Minibinder design against PTS system, fructose-specific IIA component/PTS system, nitrogen regulatory IIA component, from Verrucomicrobiota

Target sequence: MNLAHLLAVDQIVPEMASGEFRGAISELVEHLAAGTLPGSVTKADLVERFLRREELVSTGVGSGVAIPHTFLAGLDRVLTVFGRSRQGIDFGAHDDEPVYFVVLFVVPEAEYQLHLRTLGAIAKLFSGNEVRQRLAAAADAGEIWEILSNRSARAQTAP

Starting binder sequence: DDDDDDDDEVERAYKLFKEAYRENGPKRPPSEIAQELISKFKDNIELLAAINFFLDIFLLKLQ

A model of the two together, with the target as the first chain:
Amino acid sequence: MNLAHLLAVDQIVPEMASGEFRGAISELVEHLAAGTLPGSVTKADLVERFLRREELVSTGVGSGVAIPHTFLAGLDRVLTVFGRSRQGIDFGAHDDEPVYFVVLFVVPEAEYQLHLRTLGAIAKLFSGNEVRQRLAAAADAGEIWEILSNRSARAQTAP
Amino acid sequence: DDDDDDDDEVERAYKLFKEAYRENGPKRPPSEIAQELISKFKDNIELLAAINFFLDIFLLKLQ
């Protein structure tokens, strides 16, 4: 799976400012390009969806990683924003550690099964300590994008 | 090309969730099931992400 197909450089926040969960979600949702949400859904509505979802079970999955996600009717593609925090975010992660890498997803409700492999592959990519260390050392959004795409792009002119 | 641990952890999360839901029926909120599974496997990022995602799927289907 190649994350580069879901994530362009302008969907990367290389220096997140927020230090806590609610601010982090707001910061990433504000980074979504204009016109990507269904007609009547505002960015504020989307933030509220993430806040309500997080009340059920934290999406901070450990080792400095959070993968917040929600389903949304009326989408025809996954929306993604990646953020890196140098200071750490008080996200309420299951291992009680700060979160440094946030991969935010908005998933089309109608075809959720098609995106299951994508979310699994993202989780697997971030489970590697080497990938996380390279992301921490990256200079800017361009370098982050290269690291996230390199697994498939570097190896693949073939299947 | 073996299907990798991605597919295994996703399939594992599905089976774990389905088995827990069948044993308890609709009496337990899916969020309680998810939290219990997460506490058992908290060093496995792939599995925890999959459990989180299946919680949303179960909630969507119950509507």

Every structure and binding outcome here came from computational prediction, and none was measured.

Trial 1 made the binder edits A50L and F53Y. A50 had no lasting contact, while F53 lay against target F71, L116 and L119. Computed binding went up, and this design became the parent. L50 reached target L116 and G120, and Y53 added target H69 and Y112, hydrogen bonding to the latter's backbone. The extra nonpolar contact, the new hydroxyl or both may have helped.

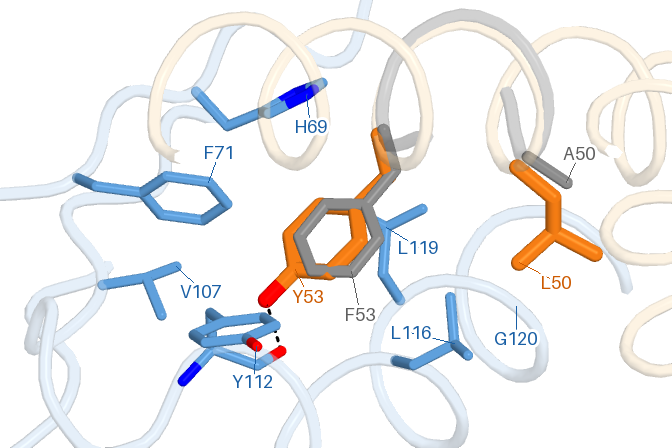
F53Y and A50L, with old side chains in gray, new ones in orange and target residues, including Y112, L116 and G120, in blue. Only one of the repeated predictions is pictured each time, with dashes for its possible hydrogen bonds; the discussion ignores those that don't recur across predictions.

Trial 2 combined I38A, L50Y and N52W. I38 touched target H94, L50 met target L116 and G120, and N52 hydrogen bonded to target R53, S58 and H69. The edits were predicted to destabilize the complex greatly and were dropped. A38 lost its contact, Y50 kept the same partners, and W52 rested on target G60 and V61 without hydrogen bonds. Losing that polar network was a plausible cause, though not an isolated one.

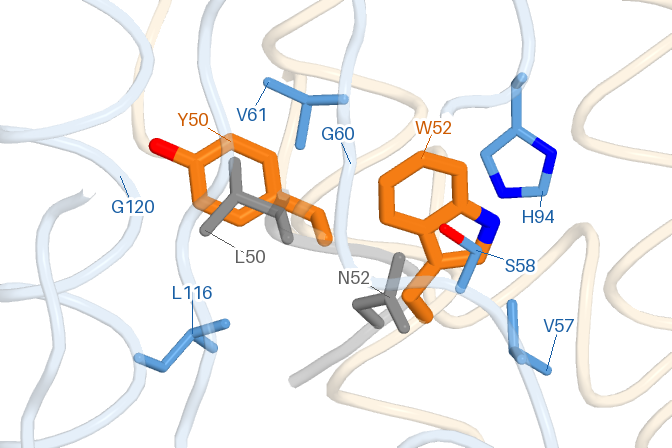
N52W and L50Y with target S58, G60, V61, L116 and G120.

Trial 3 tested S31T, beside target L56, and I45F, where isoleucine touched target V61 and S127. Computed binding went down, so the parent stayed. T31 kept its partner, while F45 spread to target G62, S63, V65, A123 and F126. Despite the wider contact, the ring may have been too bulky there.

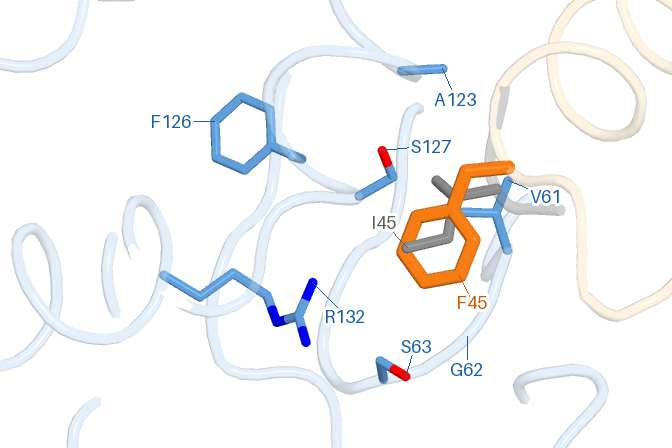
I45F with target V61, S63, F126 and S127.

Trial 4 made Q35S, I38Y and Y53R. Q35 grazed target V57 and H94, I38 rested on that histidine, and Y53 sat among target H69, F71, Y112, L116 and L119. Computed binding fell sharply, and the edits were discarded. The binder could not be placed reliably, leaving no contacts to interpret. Burying arginine's charge in a largely nonpolar pocket was one possible cause.

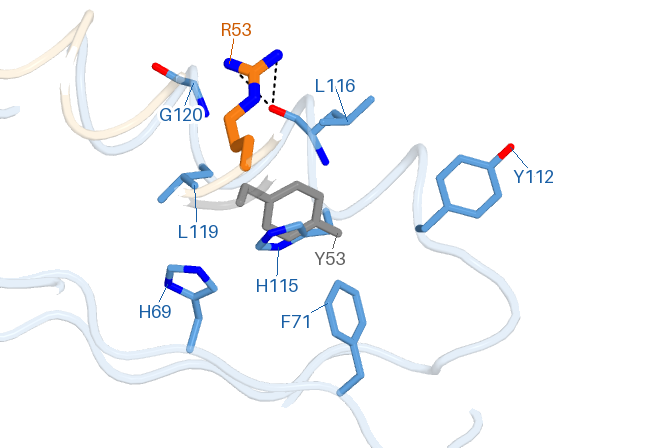
Y53R with target H69, F71, Y112, L116 and L119.

Trial 5 paired F41Y with L48V. F41 had no persistent target contact, and L48 touched target V61 and H94. The pair was predicted to stabilize the complex and was carried forward. Y41 stayed off the target, V48 kept only target V61, and binder N52 settled against target H69. The smaller valine may have let the helix seat better, but a contribution from Y41 could not be excluded.

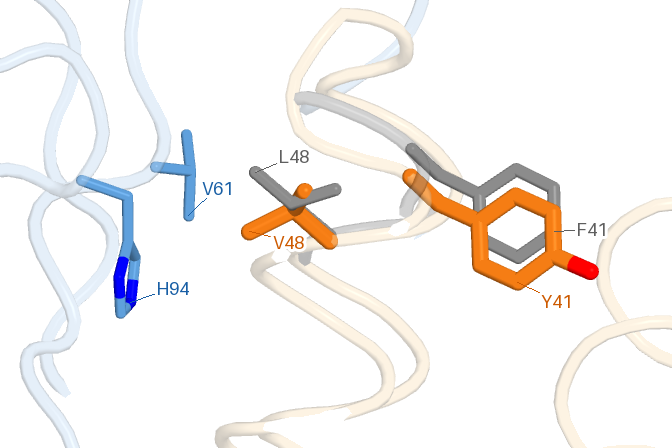
L48V and F41Y with target V61 and H94.

Trial 6 introduced S39E, at a position without regular target contact, and L55F, where leucine touched target V57. Computed binding dropped, and neither edit was kept. E39 remained unengaged, while F55 added target R53 and L56. These gains did not explain the decline.

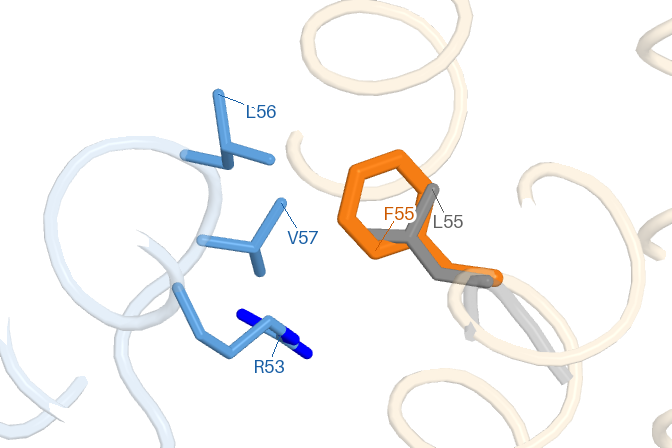
L55F with target R53, L56 and V57.

Trial 7 made L50I and L55W, replacing leucines that touched target G120 and V57, respectively. The prediction was a less stable complex, so the parent stood. I50 kept its contact and W55 added target R53 and L56, but binder N52 and D56 lost interactions with target H69, and D56 stopped packing against target R53. The large ring may have disturbed these polar neighbors.

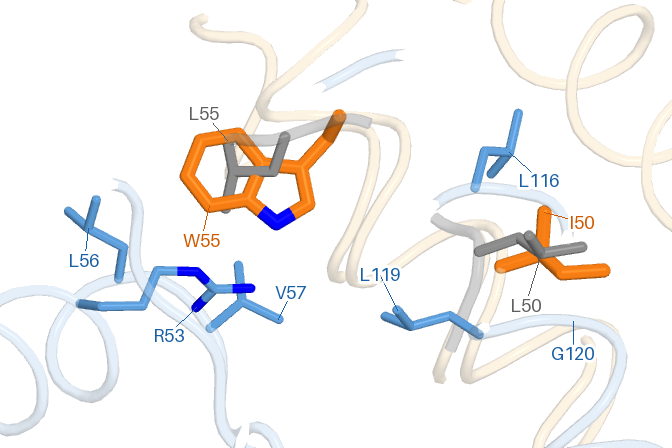
L55W and L50I with target R53, L56, V57 and G120.

Trial 8 tested I45L and E46Q. I45 lay against target V61, G62 and S127, and E46 against target K124. Computed binding was essentially unchanged, and the parent was retained. L45 added target S63, and Q46 hydrogen bonded to the backbone of target G120, while binder K61 lost its hydrogen bond to target Y112. The gains and losses may have balanced.

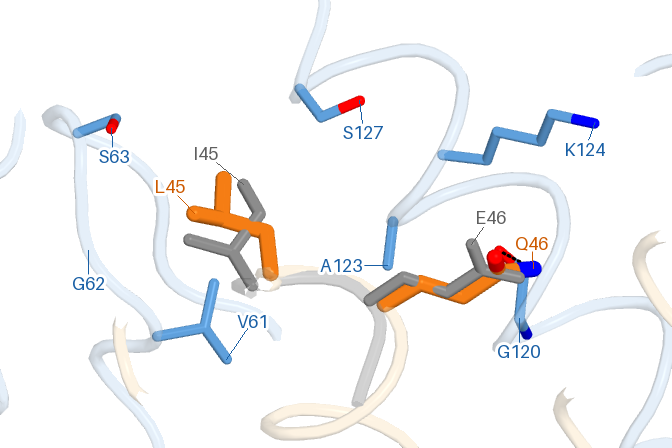
I45L and E46Q with target V61, S63, G120 and K124.

Trial 9 made N52F and Y53F. N52 hydrogen bonded to target R53 and S58, and Y53 to the backbone of target Y112. Computed binding went down steeply, and the pair was rejected. F52 lay against target V57, S58, T59, V61 and H94, and F53 stayed on target H69, L116 and L119, but neither made hydrogen bonds. Nonpolar contact apparently could not replace them.

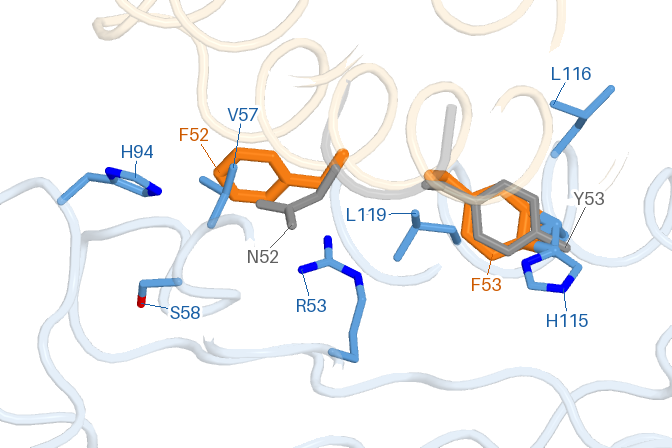
N52F and Y53F with target R53, S58, L116 and L119.

Trial 10 combined D7Y and A49R. D7 only brushed target R117, and A49 lightly touched target V61, I67, L119 and A123. Strong destabilization was predicted, leaving the parent in place. Y7 found no steady partner, while R49 pressed against target V61, I67 and A123 and hydrogen bonded to the A123 backbone. A long, charged side chain probably suited this nonpolar recess poorly, although D7Y may also have contributed.

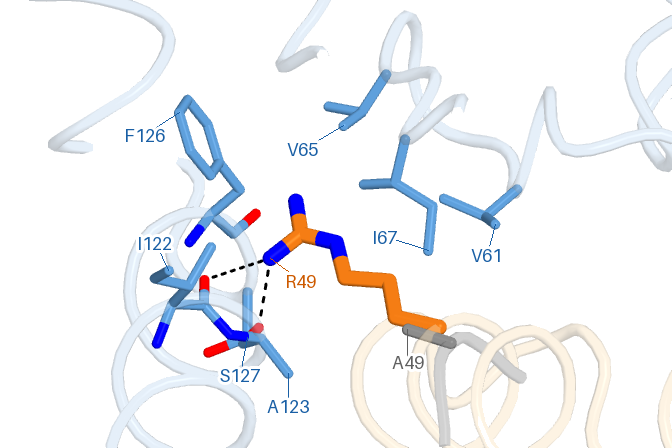
A49R with target V61, I67 and A123.

Trial 11 made V48L and L50Y, at residues touching target V61 and G120, respectively. Computed binding went down, and both edits were set aside. L48 regained target H94 and Y50 reached target L116, but binder I45 lost target V61 and S127, and binder N52 lost its backbone hydrogen bond to target R53. The added bulk may have shifted the helix.

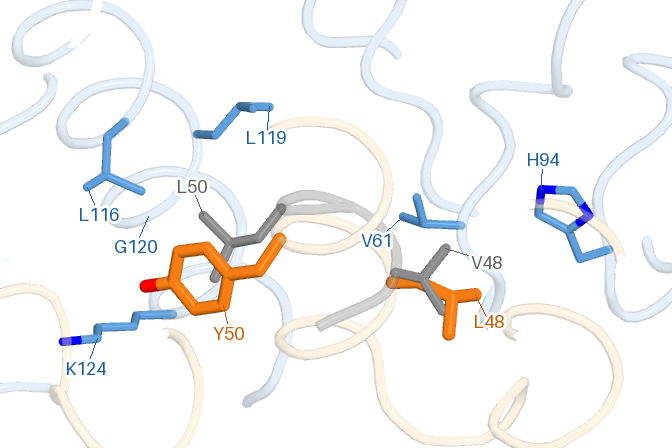
L50Y and V48L with target V61, H94, L116 and G120.

Trial 12 paired V10D with Y53H. V10 touched target L116 and R117, and Y53 occupied the pocket around target F71 and L119. The edits were predicted to make the complex much less stable and were not kept. D10 only skimmed target R117. H53 hydrogen bonded to the backbones of target Y112 and L116 but lost target H69. Reduced nonpolar coverage from either edit may have outweighed the extra bond.

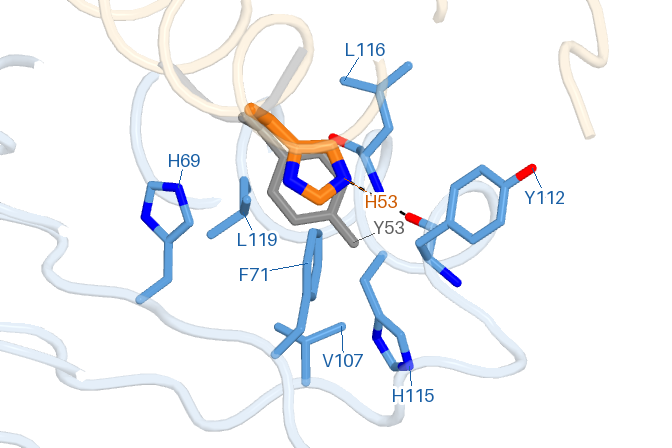
Y53H with target F71, Y112, H115, L116 and L119.

Trial 13 tested V48A and I57H. V48 rested on target V61, and I57 on target F71 and Y112. Computed binding fell far below that of the parent, which was retained. A48 hardly reached target V61, H57 lost target F71, and binder I57's neighbors L60 and K61 both lost target Y112. Hydrophobic packing had probably loosened at both sites.

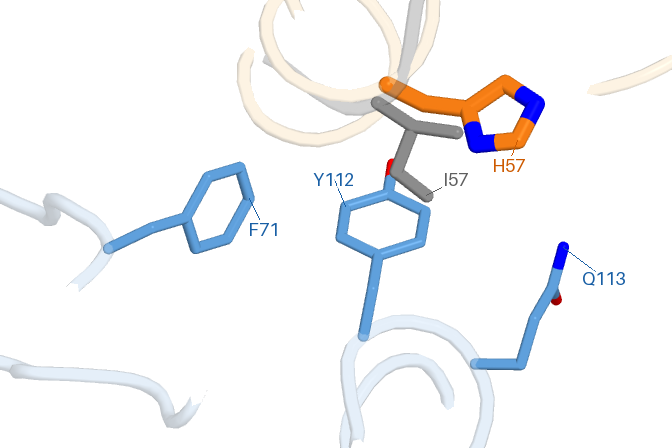
I57H with target F71, Y112 and Q113.

Trial 14 made A34L and I45T. A34 had marginal contact with target V57, and I45 touched target V61, G62 and S127. The pair was predicted to destabilize the complex and was dropped. L34 made no consistent contact, while T45 touched target V61 and A123 and hydrogen bonded to target S63. That bond may not have made up for the lost isoleucine packing.

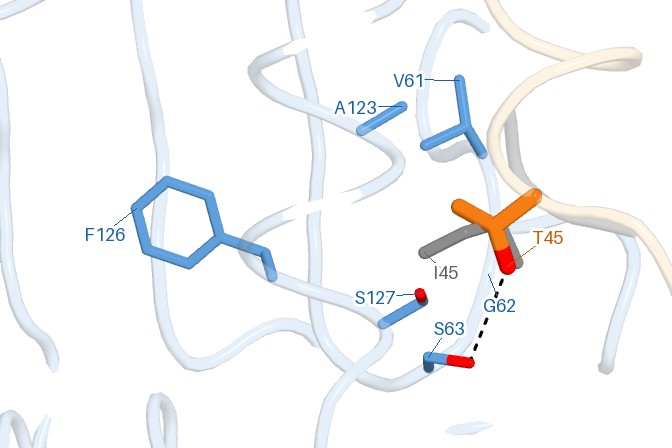
I45T with target V61, S63, A123 and S127.

Trial 15 introduced A49N and L59F. A49 sat loosely in the recess by target V61 and I67, and L59 grazed target L56. Computed binding declined, so the parent remained. N49 contacted target V61, I67 and A123 and hydrogen bonded to the backbone of target L119, while F59 rested on target L56. As with arginine, a larger polar residue at binder position 49 may have been costly to bury.

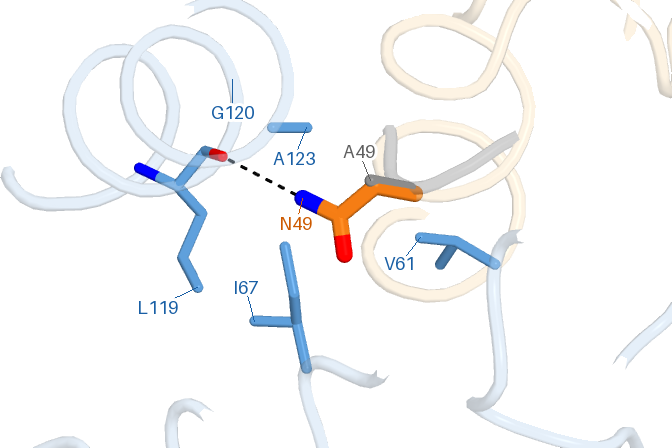
A49N with target V61, I67, L119 and A123.

Trial 16 combined L55M and K61E. L55 touched target V57, and K61 contacted and hydrogen bonded to target Y112. Computed binding held about level, and the edits were not adopted. M55 added target R53 and L56, E61 hydrogen bonded to target Y112 and Q113, and binder I57 lost target F71. Flexible methionine may have been easier to accommodate than the rings tried there.

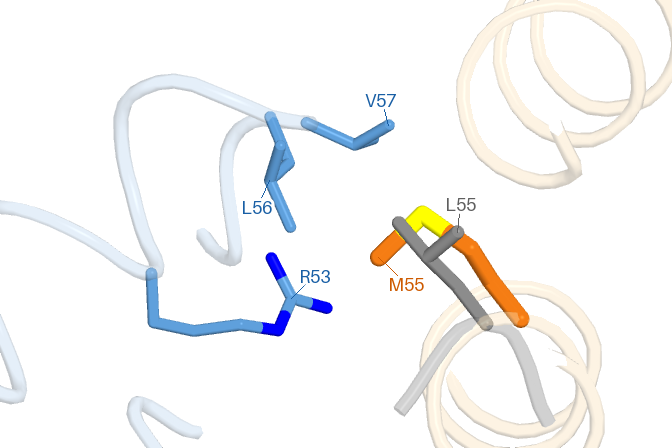
L55M with target R53, L56 and V57.

Trial 17 made K42R, F54L and L60I. K42 brushed target H94, F54 touched target L116, and L60 met target F71, E109 and Y112. Together they were predicted to stabilize the complex, and all were kept. R42 and L54 had the same partners as before, and I60 lost target E109. Binder I57 traded target F71 for Q113, and binder K61 lost its hydrogen bond to target Y112. The contacts gave no clear reason for the gain.

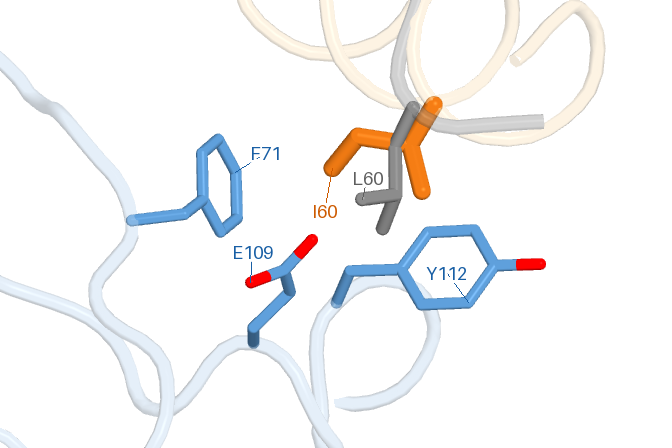
L60I with target F71, E109 and Y112.

The design from trial 17 was the best overall, carrying F41Y, K42R, L48V, A50L, F53Y, F54L and L60I. Its computed binding was far above that of the start, and its interface was predicted with confidence.

Final binder sequence: DDDDDDDDEVERAYKLFKEAYRENGPKRPPSEIAQELISKYRDNIELVALINYLLDIFLIKLQ

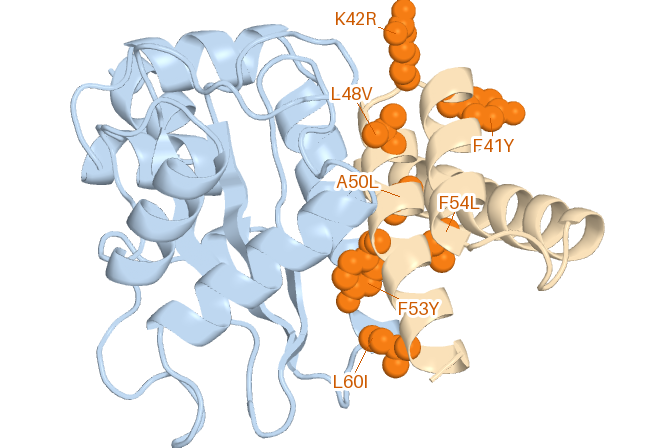
The whole final complex, with the target in pale blue, the binder in pale orange and side chains that differ from the start as orange spheres.

The predictions favored an interface carried by the binder's third helix, with a polar center and moderately sized nonpolar residues around it. Since edits always came in groups, the preferences at single positions were inferences. At the center, binder N52 hydrogen bonded to target R53 and S58, while binder D56, never edited, formed a salt bridge with target R53 and a hydrogen bond with target H69. Tyrosine suited binder position 53, offering a ring for target F71, L116 and L119 and a hydroxyl for the backbone of target Y112.

Around that center, the predictions favored aliphatic binder residues: isoleucine or leucine at 45 and valine at 48 against target V61, V10, L50 and L54 against target L116, leucine or methionine at 55 against target V57, and I57 and I60 against target Y112. Position 49 fared best as alanine. They disfavored designs with aromatic rings at binder positions 45, 50, 52 or 55, polar or charged replacements at 10, 45, 49 or 57, or any tested replacement of Y53, even when those edits added contacts.